The starting design was a 94-residue minibinder modelled with one of its strands paired along a strand of the target, an IDEAL domain-containing protein from Bacillus.

Target sequence: MKFKIGQSVLISSRGVVGKVVKATHHVSIEKGKELSVIKYKVEVDGLLYAQEFDESLLTYEDKEFRKIKIAEINSLIDQALDTKDKDWFIELNLQRKTLEEGLVE

Starting design: SLVSRLLEDFEVEDVRIEGNELVVRARKDGNPVLIRIEKLPNKLIIEFEVETEEGKGVIIIIHEGGKYNLILPLDANLDFMERWLSEFREVVKQ

All structures were predicted, and every effect was computed by comparing modelled interfaces rather than measured.

In strand 6 of the binder, Tyr68, Leu70, Leu72 and Leu74 formed backbone hydrogen bonds with target Ile29, Val27, His25 and Ala23, respectively. Binder Lys67 lay against target Glu30, Asn69 hydrogen-bonded to target Ser28, and Ile71 rested on target His26. From binder helix 2, Arg89 and Lys93 formed salt bridges with target Glu34. Each candidate was made from the best design so far, termed the reference, and its changes were kept only if it ranked higher.

## Candidate 1

The Lys67Ser+Leu72Asn+Asp75Val variant was predicted to bind on par with the reference. Ser67 still met target Glu30, and Asn72 kept the backbone bond to target His25. Loop residue 75 lost target Ile5, while binder Glu82 gained a hydrogen bond to His25, so losses and gains may have offset each other.

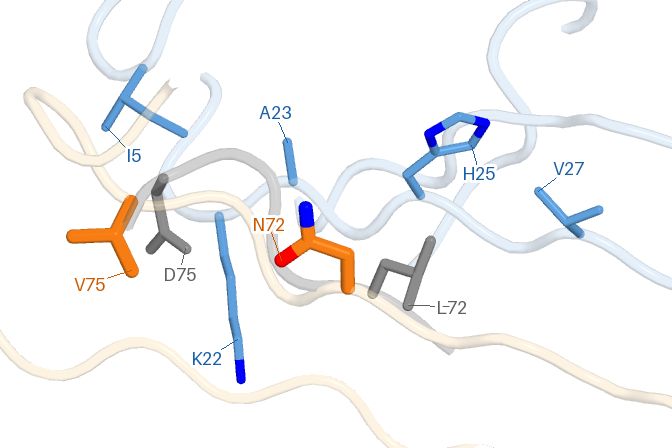
Leu72Asn and Asp75Val near target Ile5, Lys22 and His25, with old side chains in gray, new ones in orange and target residues in blue. Dashes in these pictures mark polar contacts in a single prediction; the discussion ignores those that don't recur across predictions.

## Candidate 2

What Tyr68Glu+Ile71Val+Arg89Thr did was sharply reduce predicted binding. The original residues had engaged target Ile29, His26, Val27 and Glu34 from both strand 6 and helix 2. The variant could not be placed reliably on the target, and no single change could be blamed.

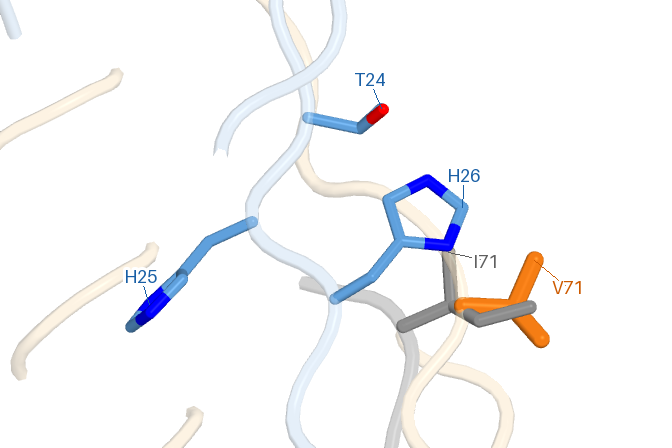
Ile71Val near target Thr24, His25 and His26, with the variant laid onto the earlier design's pose.

## Candidate 3

The Leu70Tyr change seemed to hurt modelled binding. Tyr70 preserved the backbone bond to target Val27 and added packing against Val27 and Ile29, so the contacts alone did not explain the decline. A bulky ring may fit this strand position less comfortably than leucine.

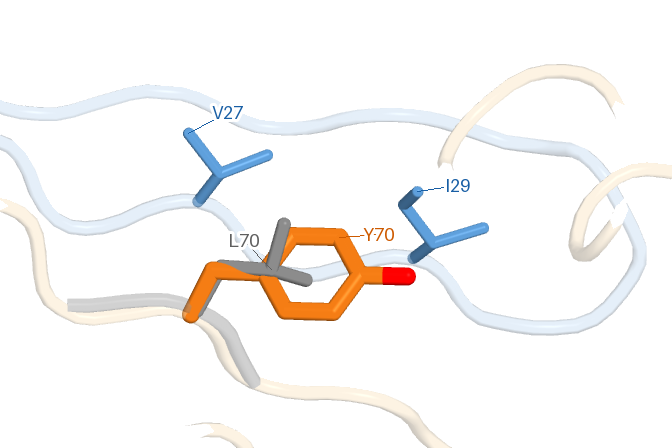
Leu70Tyr beside target Val27 and Ile29.

## Candidate 4

For Lys67Trp+Tyr68Val+Leu72His, computed binding was weaker than that of the reference. These strand 6 positions had met target Glu30, Ile29 and His25, respectively. No dependable arrangement of the new complex emerged, leaving the cause unresolved.

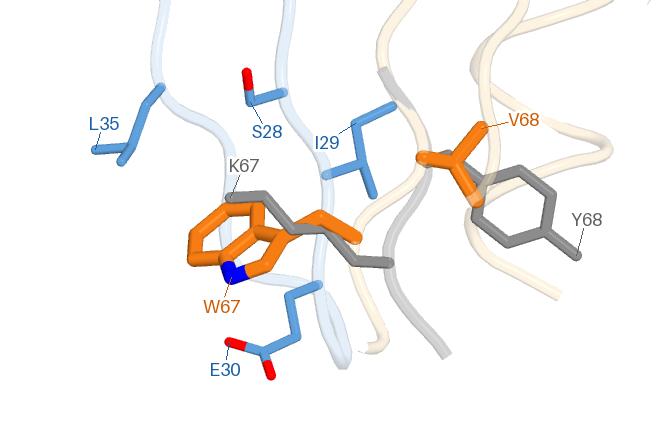
Lys67Trp and Tyr68Val near target Ser28, Ile29 and Glu30.

## Candidate 5

Arg89Phe essentially left predicted binding as it was. This helix 2 position gave up its salt bridge to target Glu34, kept target Val27 and gained Ile29, while binder Asp75 formed a salt bridge with target Lys22. Nonpolar packing and the new charge pair may have compensated for the lost one.

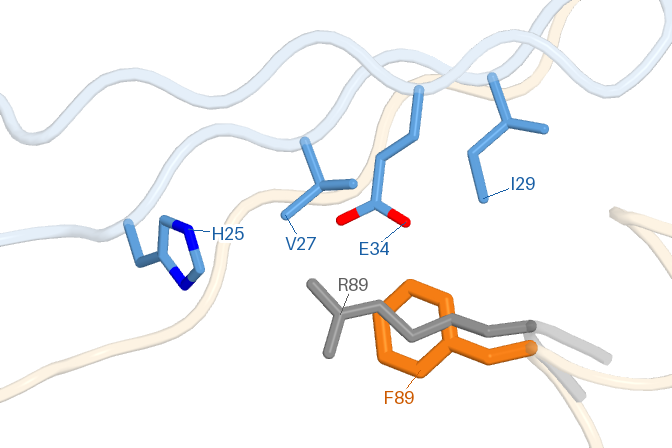
Arg89Phe with target Val27, Ile29 and Glu34.

## Candidate 6

The Lys67Asp+Arg89Glu+Lys93Asn changes appeared to hurt predicted binding severely. They removed three positive charges facing target Glu30 and Glu34 and introduced two negative ones. Repulsion is a plausible cause, although the modelled placement was too uncertain to show it.

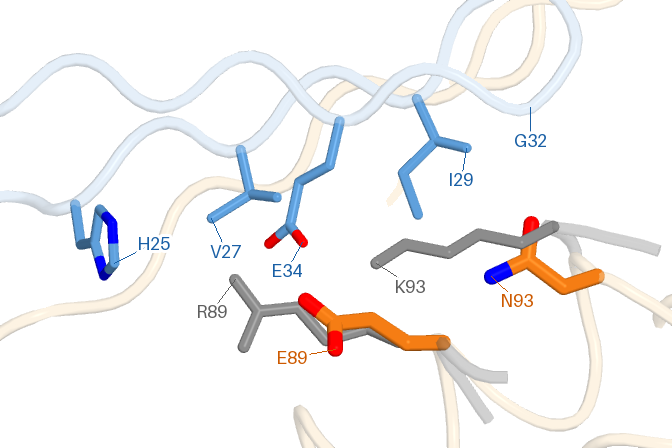
Arg89Glu and Lys93Asn near target Val27, Ile29 and Glu34.

## Candidate 7

The Asn69Asp variant was predicted to bind more strongly than the reference. Asn69, in strand 6, had hydrogen-bonded to target Ser28. Aspartate kept that bond and added both a hydrogen bond and packing with target His26, probably because a carboxylate is a good acceptor for a histidine ring. In helix 2, binder Glu82 and Leu85 also engaged target His25. Asn69Asp was carried forward in the new reference.

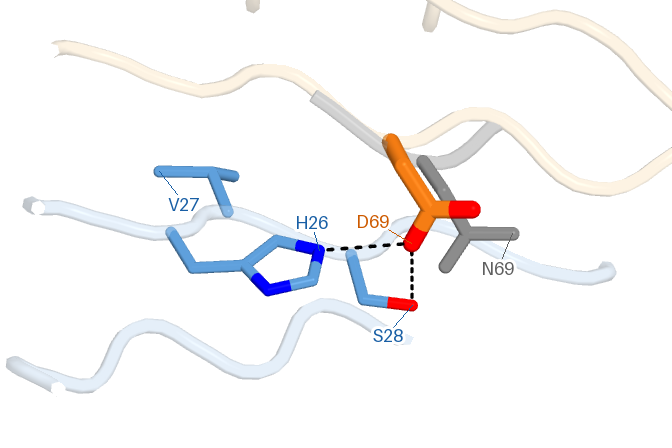
Asn69Asp beside target His26, Val27 and Ser28.

## Candidate 8

What Leu74Val did was greatly reduce computed binding. At the end of strand 6, leucine had nestled among target Met1, Ala23, Thr24, His25 and Ile38. Valine kept the backbone bond to Ala23 but no longer reached Ile38, and helix 2 lost contacts with target His25 and Val27. The shorter side chain probably filled this site less well.

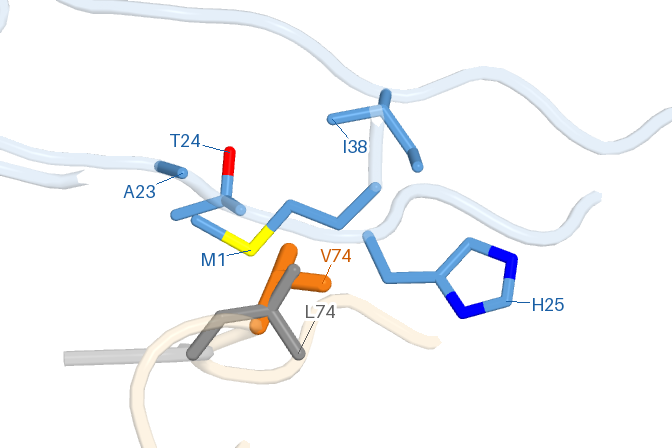
Leu74Val among target Met1, Ala23, Thr24, His25 and Ile38.

## Candidate 9

The Leu72Gln change seemed to weaken predicted binding. The backbone bond to target His25 survived, but the hydrogen bonds from binder Asp69 to target His26 and from binder Glu82 to His25 disappeared. Leucine may help to position these nearby contacts. Polarity alone was not a sufficient explanation, since asparagine had been tolerated here alongside other changes in candidate 1.

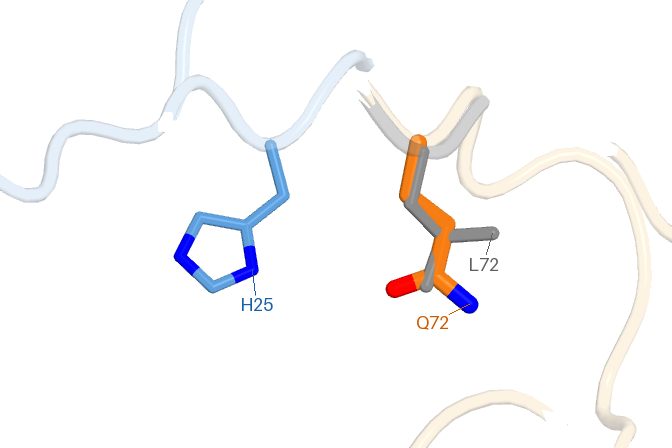
Leu72Gln next to target His25.

## Candidate 10

For Lys67Tyr+Glu82Asp+Arg89Pro, expected binding was far weaker than that of the reference. The replaced residues had contacted target Glu30, His25, Val27 and Glu34, and no trustworthy complex was obtained without them. Proline could have distorted helix 2, but its effect was not isolated.

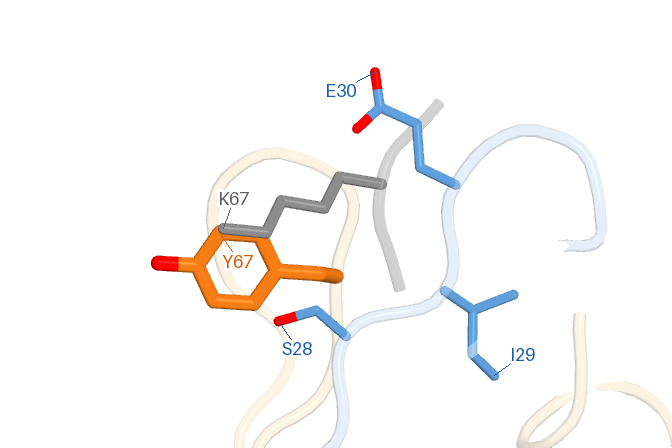
Lys67Tyr near target Ser28, Ile29 and Glu30.

## Candidate 11

The effect of Leu70Trp was a large drop in predicted binding. Leucine had paired with target Val27 through its backbone, whereas the tryptophan variant had no well-defined position on the target. Together with the milder loss for tyrosine, this suggested limited room in the middle of the strand.

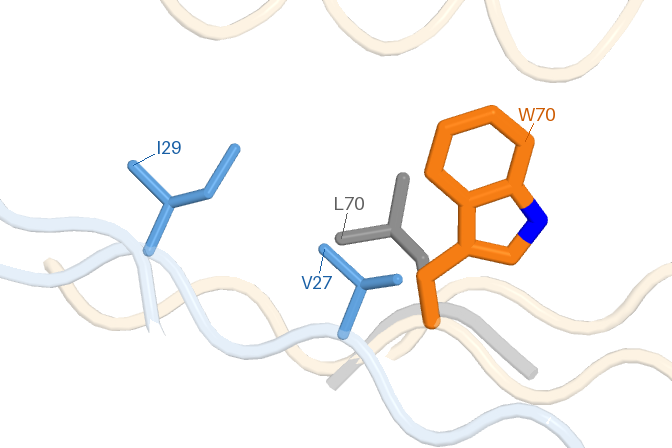
Leu70Trp beside target Val27 and Ile29.

## Candidate 12

The Tyr68Val+Asp75Glu+Lys93Val changes seemed to do little to modelled binding. Val68 retained the bond to target Ile29, which involves only backbone atoms, and loop residue 75 went from grazing the target to having no consistent contact. Val93 still lay against Ile29 but could not form the salt bridge to target Glu34.

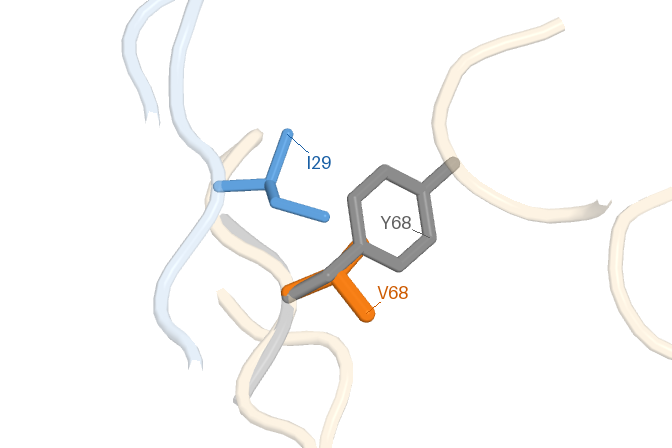
Tyr68Val next to target Ile29.

## Candidate 13

Predicted binding of the Lys93Ala variant was comparable to that of the reference. Alanine lost the salt bridge to target Glu34 and only brushed target Ile29. This end of helix 2 therefore appeared to contribute little, perhaps because binder Arg89 still paired with Glu34.

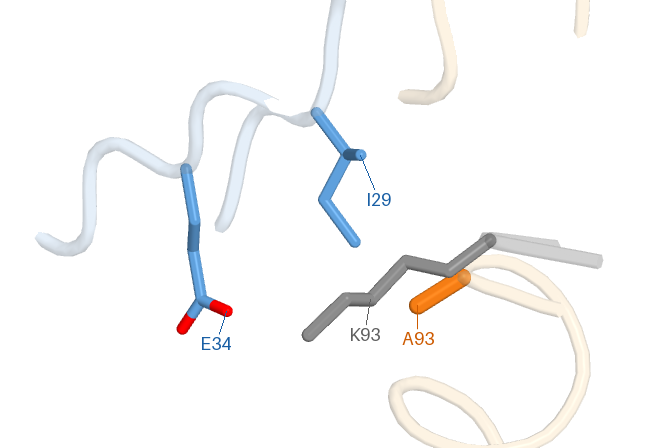
Lys93Ala near target Ile29 and Glu34.

## Candidate 14

What Leu70Phe+Ile71Glu+Glu82Leu did was reduce predicted binding. Phe70 added packing with target Val27 and Ile29, and Glu71 stayed against target His26. However, Leu82 could not hydrogen-bond to target His25, and binder Asp69 lost its bond to His26. The result agreed with those for other aromatic residues at position 70, although any of the three changes could have contributed.

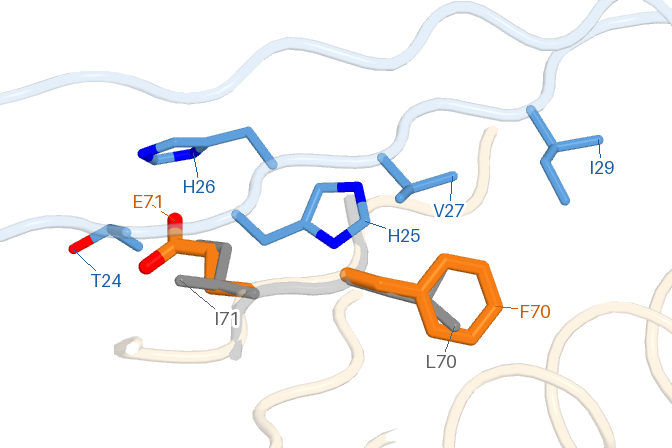
Leu70Phe and Ile71Glu with target His26, Val27 and Ile29.

## Candidate 15

The Ser4Arg+Ile62Thr+Pro73Ile changes appeared to help predicted binding greatly. Position 4 in helix 1 and position 62 in strand 5 had no consistent target contact before or after. Pro73 in strand 6 had only skimmed target Ala23 and Thr24, whereas Ile73 packed against target Lys22. Binder Leu72 gained target Met1, and loop residue Asn77 packed against target Ile5 and hydrogen-bonded to its backbone, while binder Leu74 lost packing with Ala23, Thr24 and His25.

Proline suits a regular strand poorly, so its removal may have let this segment settle differently. The two other changes could also have acted through the fold, and none was tested alone. All three were carried forward.

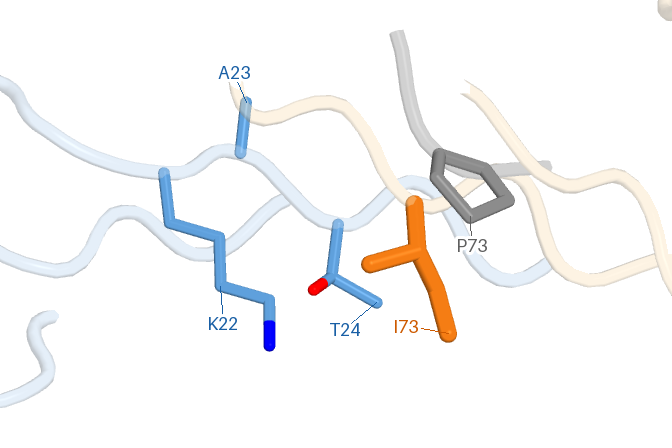
Pro73Ile beside target Lys22, Ala23 and Thr24.

## Candidate 16

The Ile73Phe variant was computed to bind about as well as the reference and was not kept. Phe73 lay against target Thr24 instead of Lys22, binder Asp75 picked up Lys22, and binder Leu72 lost target Met1. The position apparently accepted either hydrophobic side chain.

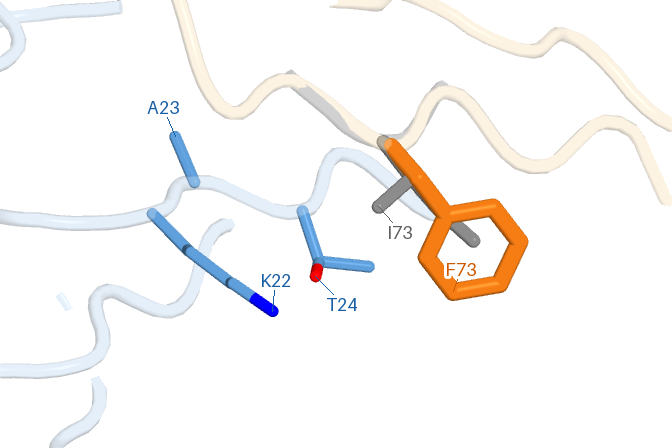
Ile73Phe beside target Lys22, Ala23 and Thr24.

## The resulting design and the target's preferences

The best design was candidate 15, which carried Ser4Arg+Ile62Thr+Asn69Asp+Pro73Ile relative to the start and was predicted to bind far better.

Final sequence: SLVRRLLEDFEVEDVRIEGNELVVRARKDGNPVLIRIEKLPNKLIIEFEVETEEGKGVIIITHEGGKYDLILILDANLDFMERWLSEFREVVKQ

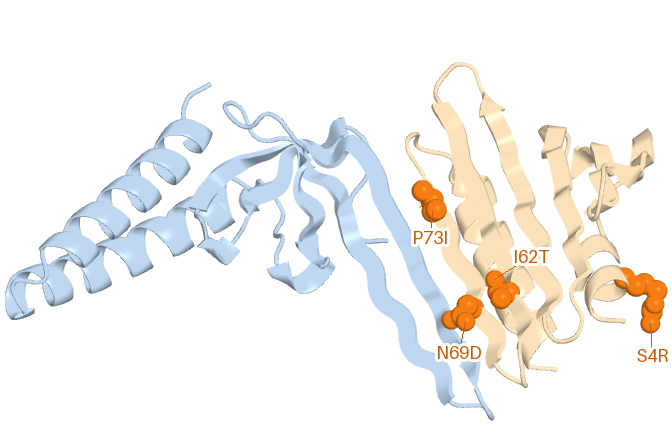
The whole final complex, with the target in pale blue, the binder in pale orange and side chains that differ from the start as orange spheres.

The predictions favored a binder strand paired with the target through the backbones of positions 68, 70, 72 and 74. Among side chains, they favored aspartate at 69, facing target His26 and Ser28, and leucine at 70, 72 and 74. Isoleucine and phenylalanine served similarly at 73, although the gain on replacing proline was seen only together with Arg4 and Thr62.

Beyond the strand, binder Asn77 met target Lys4 and Ile5, binder Asp79 formed a salt bridge with Lys4, and binder Glu82 and Leu85 rested on target Met1 and His25, respectively. Binder position 89 accepted arginine or phenylalanine, both large enough to reach target Val27, while positions 75 and 93 tolerated substitution.

The predictions disfavored aromatic residues at binder position 70, glutamine at 72 and valine at 74. On the less direct evidence of combined changes, they also disfavored proline in helix 2 and acidic residues facing target Glu30 and Glu34.